# Side-chain requirements of a minibinder against a MafI family immunity protein

A leucine carried on a loop marks one edge of the binding site on the target, a MafI family immunity protein from Leeuwenhoekiella. Beside it, helices present a mixture of hydrophobic, aromatic and acidic side chains.

Target sequence: MFADSLKTKIKELTKEILTDDWKANYSNKNTKSLGIQDAELIISDFLEHREYTCAFEHLEYVISETETQLTGEQAQKMEKLGLSLKMK

Starting minibinder, 82 residues: SEEYEELDKAARRVLMKIFVRAKMGNAFEEDELRPILEGLDEEQIEEVMKNIKEEAEESDEETREKLKKVLEIIKEYLKEAQ

A model of the two together, with the target as the first chain:
């Protein structure tokens, strides 16, 4: 199932990027942006409602807003997911 | 914020869709937004609007403009529901 593959890929990439170290780092920032502190819960909720594009967009938002550095491999995974979601 | 923490999950999902799109440089068009609003009752929509207004004041000019445009669409939607 293509949809199940997207859910799994978004879920796994979210956990790979939003680690415990990531969470500890953002707790030291004074940010008023919504959906950062509870990002993993929000992404999970979107995924449970089969809103894969919204889940992915939230992950993109979190990375951009917190200026999270991605490895080359992570950046490629983000790009491939983005292309897959747009082709639907 | 205390207002955000008391938002139910359905309204929170709509708020996040709107806010994230605006922050990332895109905004919902009217025909995209209407189906999303139809899933909420008037009280939930009012709570979404309240949160959008609050975030617009905290946002940069570009994001604020996009959020204001969405607010106008929501206001028109509520008028039509009268």
């Amino acid at each position: 199932m293509f949809a199940d593959s997207l859910k799994t890929k978004i879920k796994e990439l979210t956990k790979e990027i939003l680690t415990d170290d990531w969470k500890a780092n953002y707790s030291n920032k004074n940010t008023k942006s919504l959906g950062i502190q509870d990002a993993e819960l929000i992404i999970s909720d979107f995924l449970e409602h089969r809103e894969y594009t919204c889940a992915f967009e939230h992950l993109e938002y979190v990375i951009s807003e917190t200026e999270t550095q991605l490895t080359g491999e992570q950046a490629q995974k983000m790009e491939k997911l983005g292309l897959s979601l747009k082709m639907k | 914020s205390e207002e955000y923490e008391e938002l139910d999950k359905a309204a929170r999902r709509v708020l996040m869709k709107i806010f994230v799109r605006a922050k990332m440089g895109n905004a919902f068009e009217e025909d995209e937004l209407r189906p999303i609003l139809e899933g909420l009752d008037e009280e939930q929509i009012e709570e979404v609007m309240k949160n959008i207004k609050e975030e617009a004041e905290e946002s940069d000019e570009e994001t604020r403009e996009k959020l204001k445009k969405v607010l106008e669409i929501i206001k028109e939607y509520l008028k039509e529901a009268q």

All structures and binding changes described here are computed predictions, not laboratory measurements. The binder meets the target mainly through helix 2, with additions from helices 1 and 4. Each design mutates the running best, initially the starting sequence. Target residues are always identified as such; all others are the binder's.

## 1. M16Y

Next to the running best, the M16Y variant is predicted to bind worse. M16, in helix 2, lies against target L34, I42, F46 and H58. Tyrosine keeps all these neighbours, so the contacts leave the decline unexplained; its rigid ring may fit less comfortably than flexible methionine.

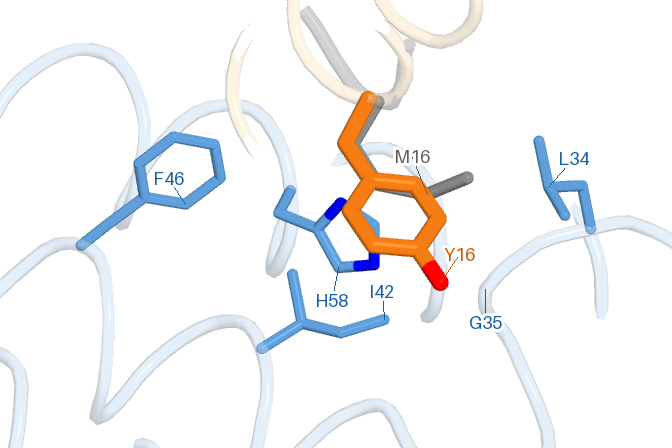
M16Y beside target L34, I42, F46 and H58, with the old side chain gray, the new one orange and target residues blue. Only one of the repeated predictions is pictured each time, with dashes for its possible hydrogen bonds; the text counts only contacts that most of the models share.

## 2. M16K+F19V

For M16K+F19V, the prediction is much looser binding. M16 and its helix 2 neighbour F19 both touch target L34, and F19 also meets target Y61. The variant cannot be placed reliably. Burying a charge and shrinking an aromatic side chain could each be responsible.

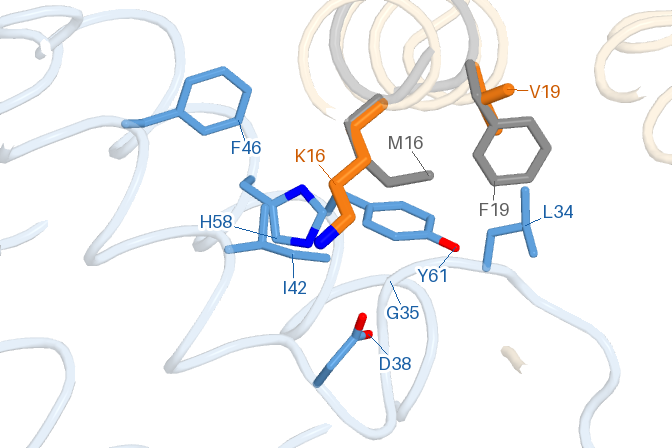
M16K+F19V laid onto the earlier pose, near target L34, I42, F46 and Y61.

## 3. K9F+K17F

K9F+K17F is predicted to impair binding severely. In helix 2, K9 only grazes target D45, whereas F9 contacts target L41, I42 and D45. F17 retains target F46 and C54 but forfeits the lysine's salt bridge to target E51. L15, M16 and F19 also lose contacts, suggesting that the added rings disturb existing packing.

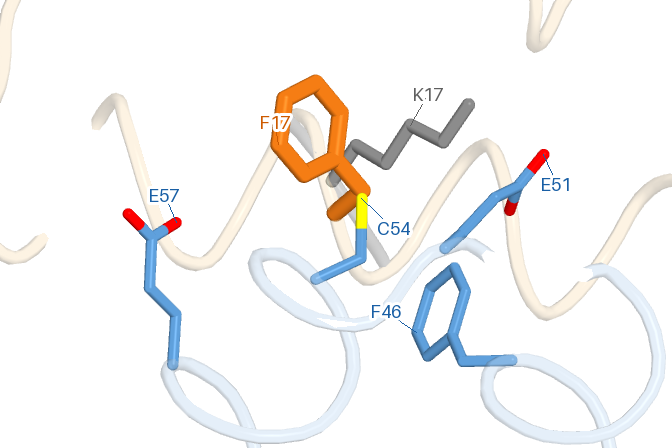
K17F beside target F46, E51, C54 and E57.

## 4. E58Q

With E58Q applied, predicted binding is about the same, and the mutation is not kept. E58, in helix 4, scarcely reaches target K32, and glutamine finds no lasting partner. M24 loses contact with target S64 at no evident cost.

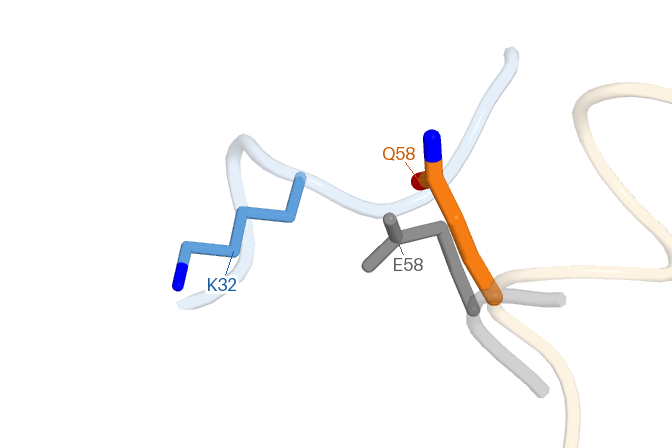
E58Q near target K32.

## 5. R13E

Compared with the running best, the R13E variant is expected to bind far worse. R13, in helix 2, rests against target D45, F46 and H49 and forms a salt bridge with that aspartate. The variant has no dependable pose, plausibly because glutamate turns attraction into repulsion.

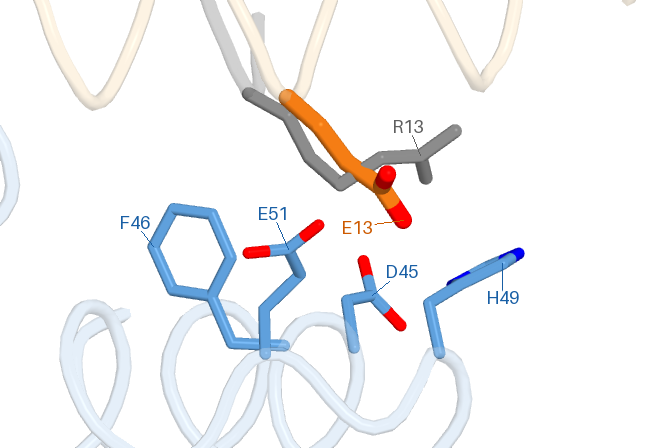
R13E with target D45, F46, H49 and E51.

## 6. R12F+M24A

For R12F+M24A, modelled binding is looser. Position 12 trades its salt bridge with target D45 for packing against target I42. Further along helix 2, alanine gives up the methionine's contacts with target E60, Y61 and S64. M16 also parts from target I42 and F46, and neither mutation can be blamed alone.

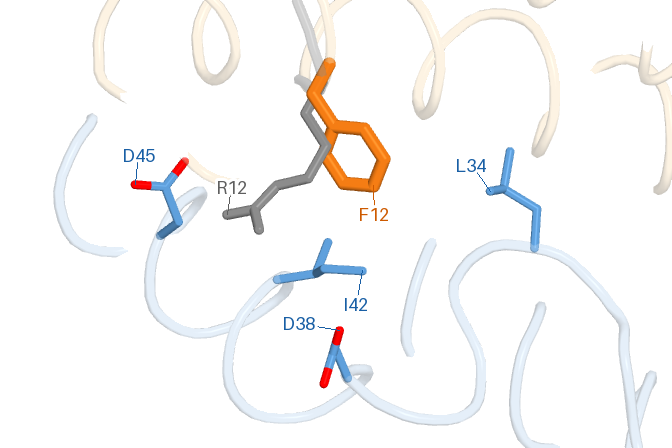
R12F near target L34, D38, I42 and D45.

## 7. L15Y+V20S

L15Y+V20S greatly impairs predicted binding. In helix 2, tyrosine preserves the leucine's contact with target L34, while serine replaces the valine's packing against target E57 and Y61 with a hydrogen bond to target H58. K23 loses its salt bridge to target E65. The new bond may be poor compensation, although the mutations are not separated.

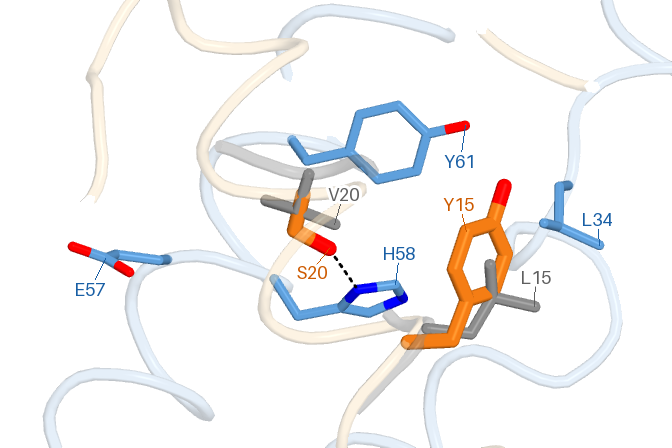
L15Y+V20S with target L34, E57, H58 and Y61.

## 8. R12I+L15F

With R12I+L15F applied, computed binding is sharply reduced. F15 still meets target L34, but I12 loses the salt bridge to target D45 without finding another partner, and M16 leaves target F46. Either the missing arginine or the added bulk could account for this.

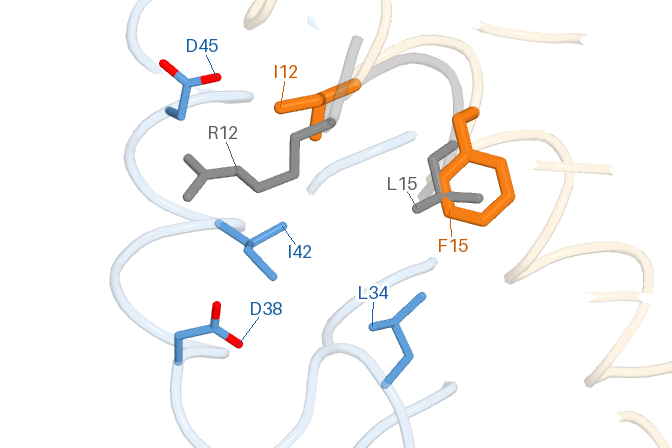
R12I+L15F near target L34, D38, I42 and D45.

## 9. F19Y+R21K

Next to the running best, the F19Y+R21K variant is predicted to bind better, and both mutations are carried forward. Y19 retains contact with target L34 and Y61 and adds a hydrogen bond to that leucine's backbone. Also in helix 2, R21 merely brushes target E57, and K21 has no stable contact. The new hydroxyl is a tempting explanation, but its effect is not isolated.

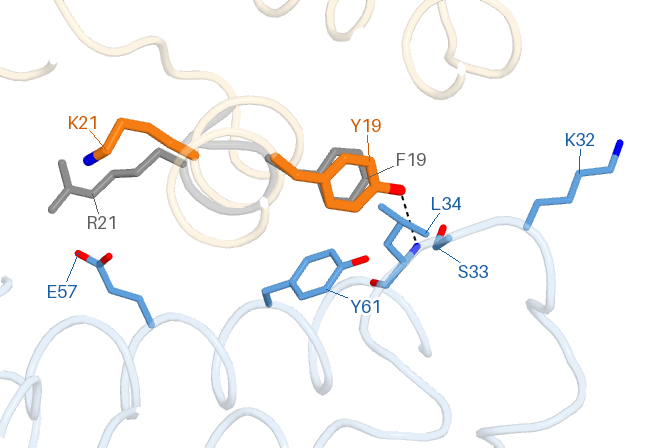
F19Y+R21K with target K32, S33, L34, E57 and Y61.

## 10. V20D

For V20D, the predicted result is far looser binding. Valine lies against target Y61; aspartate instead touches and hydrogen-bonds to target H58, which M16 no longer reaches. Together with the serine variant, this suggests that a polar group here costs more to strip of water than its hydrogen bond repays.

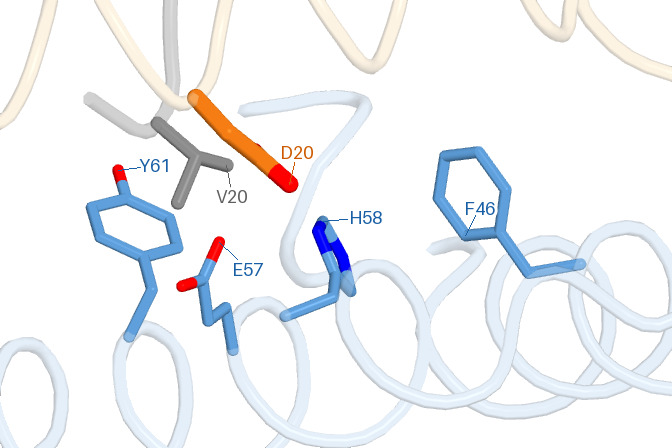
V20D among target F46, E57, H58 and Y61.

## 11. E55Q

E55Q improves predicted binding and joins the running best. Glutamate and glutamine both contact target L34 from helix 4, and R12 now touches target I42. Since the local contact is unchanged, the benefit may come from removing a negative charge near a largely acidic site.

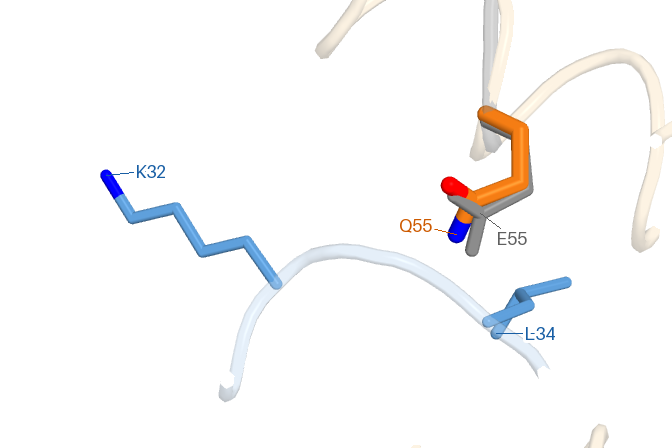
E55Q beside target K32 and L34.

## 12. Y19I

With Y19I applied, modelled binding is roughly maintained; the running best keeps tyrosine. Isoleucine loses both the packing and the hydrogen bond with target L34 and only skims target Y61. That bond therefore seems dispensable, perhaps because M16 gains contacts with target G35 and Y61, and V20 with target E57.

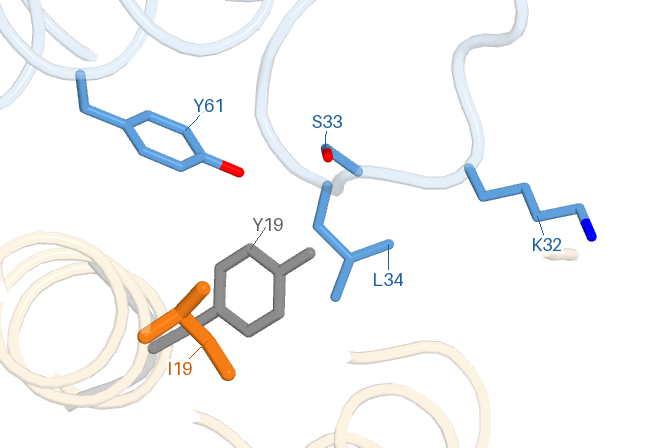
Y19I with target K32, S33, L34 and Y61.

## 13. E58T

The E58T variant is predicted to bind about as well as the running best and is not adopted. Threonine, like glutamate, hardly reaches target K32, consistent with a peripheral position.

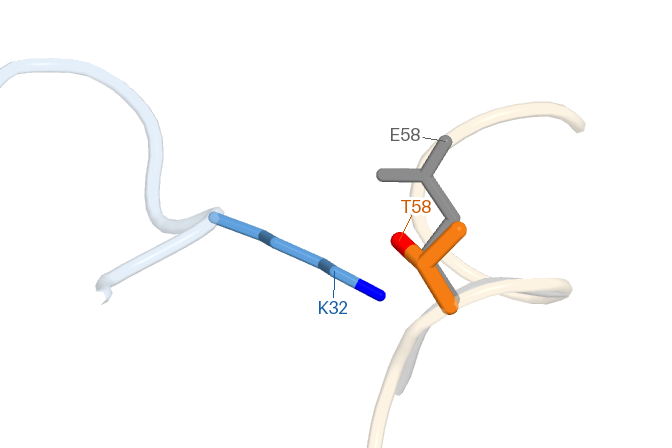
E58T near target K32.

## 14. Y4A+L15E

For Y4A+L15E, looser binding is predicted. Y4, in helix 1, contacts target L34 and hydrogen-bonds to target D38, while L15 touches the same leucine. Neither replacement holds a steady contact, and M16 also loses target L34. Uncovering this hydrophobic residue is a plausible shared cause.

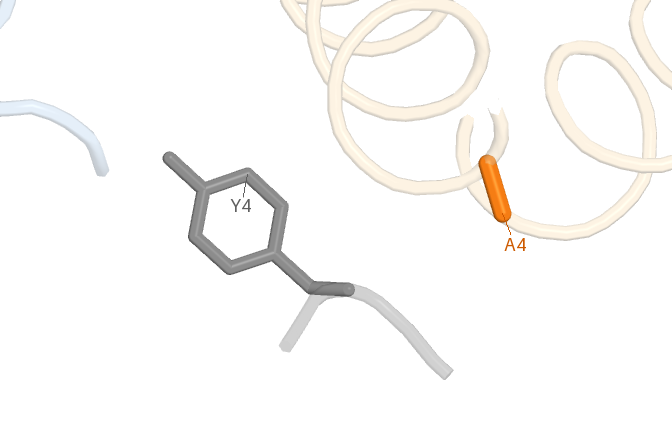
Y4A, with the old binder laid onto the new pose and no target residue close enough to draw.

## 15. E58Y

E58Y makes no appreciable difference to predicted binding and is set aside. Tyrosine settles against target K32, which glutamate only grazes, but this extra contact at the rim apparently adds little.

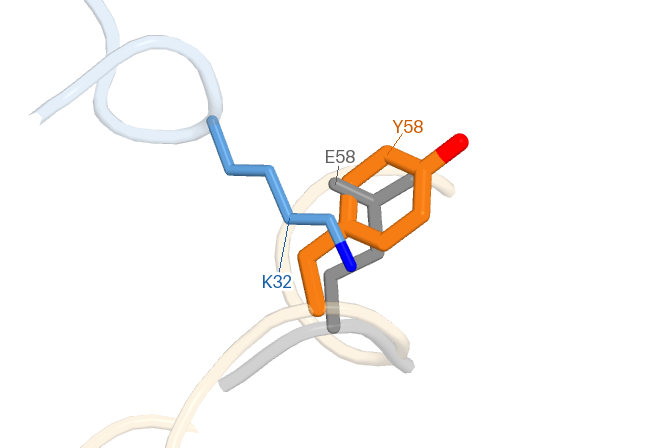
E58Y beside target K32.

## 16. R12P

With R12P applied, binding is expected to fall steeply. Proline loses the arginine's contact with target I42, and Y4 detaches from target L34 and D38. Lacking a backbone amide hydrogen, proline may distort helix 2 and displace helix 1. A new salt bridge between K21 and target E57 does not rescue the design.

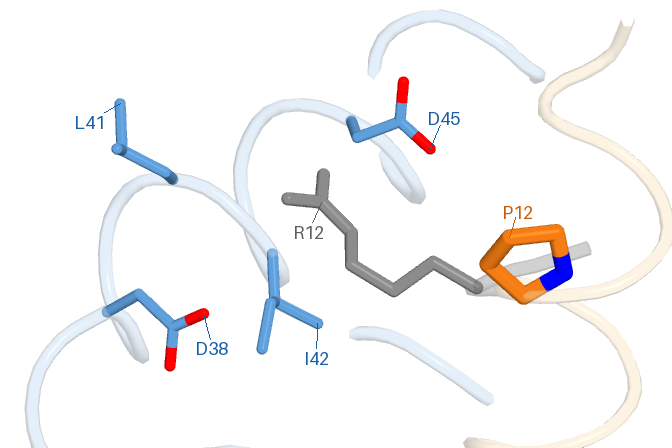
R12P near target D38, L41, I42 and D45.

## 17. K17H

Next to the running best, the K17H variant is predicted to bind about equally well, and lysine stays. Histidine keeps target C54 but loses target F46 and the salt bridge to target E51. Loss of that bridge alone is thus unlikely to explain the K9F+K17F result.

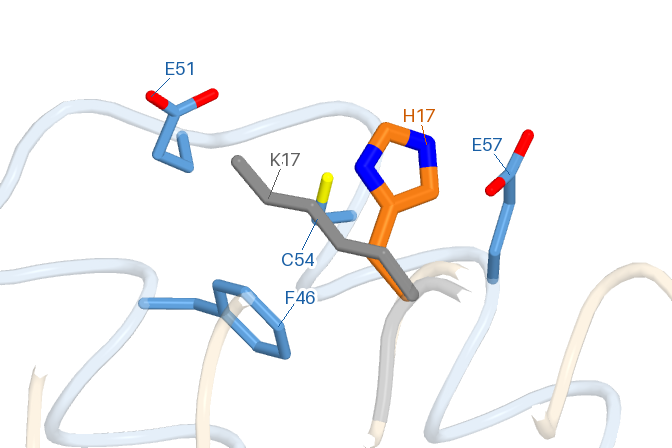
K17H with target F46, E51, C54 and E57.

## 18. K23Y+Q55R

For K23Y+Q55R, computed binding is looser. In helix 2, Y23 still meets target Y61 but replaces the salt bridge to target E65 with packing and a hydrogen bond. R55 retains target L34 and bonds to the backbone of target K32, while Y19 loses its hydrogen bond and M24 leaves target Y61. The lost charge pair or the bulkier side chains may be responsible.

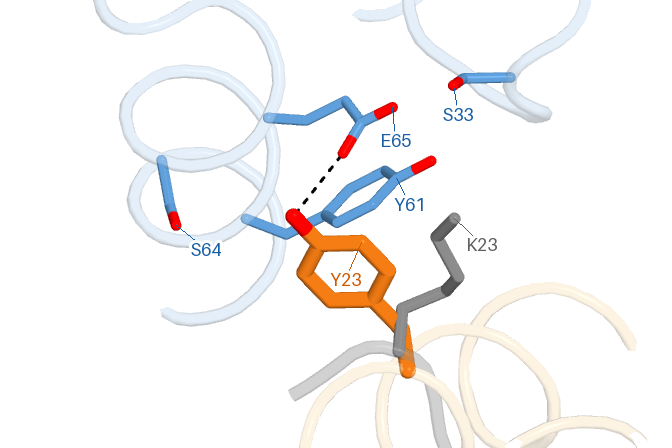
K23Y beside target S33, Y61, S64 and E65.

## The resulting interface

The best design overall is design 11, which carries F19Y+R21K+E55Q. It is predicted to bind better than the start, with a confidently modelled interface.

Final sequence: SEEYEELDKAARRVLMKIYVKAKMGNAFEEDELRPILEGLDEEQIEEVMKNIKEQAEESDEETREKLKKVLEIIKEYLKEAQ

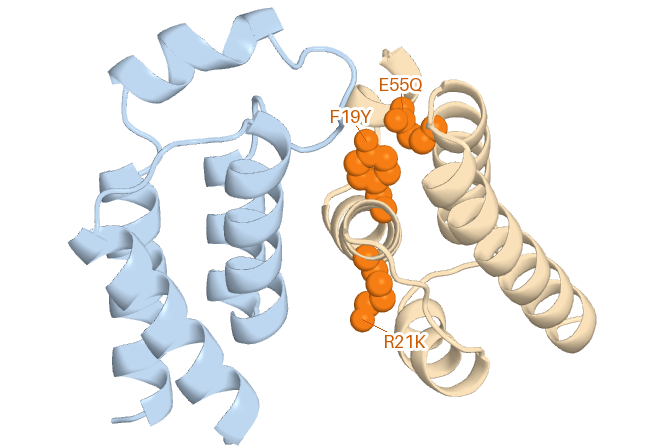
The final complex, with the target pale blue, the binder pale orange and the F19Y+R21K+E55Q side chains as orange spheres.

The predictions favor a helix 2 with a nonpolar centre: flexible methionine at 16 against target L34, I42, F46 and H58, and valine at 20 against target Y61. Positive charges flank this centre, most clearly R13, paired with target D45 and E51, and probably K23, paired with target E65. Y4, L15, Y19 and Q55 surround target L34, with neutral glutamine preferred to glutamate at 55. R12 and M24 extend the packing, although support for Y4, L15, K23 and M24 comes only from paired mutations.

Position 19 tolerates isoleucine, 17 tolerates histidine, and 58 accepts every replacement tried. The predictions disfavor an acid at 13, tyrosine at 16, aspartate at 20 and proline at 12. Less directly, they argue against a charge at 16, serine at 20 and aromatic rings at 15. Overall, they favor preserving the hydrophobic centre and its basic flanks over trading either for new hydrogen bonds.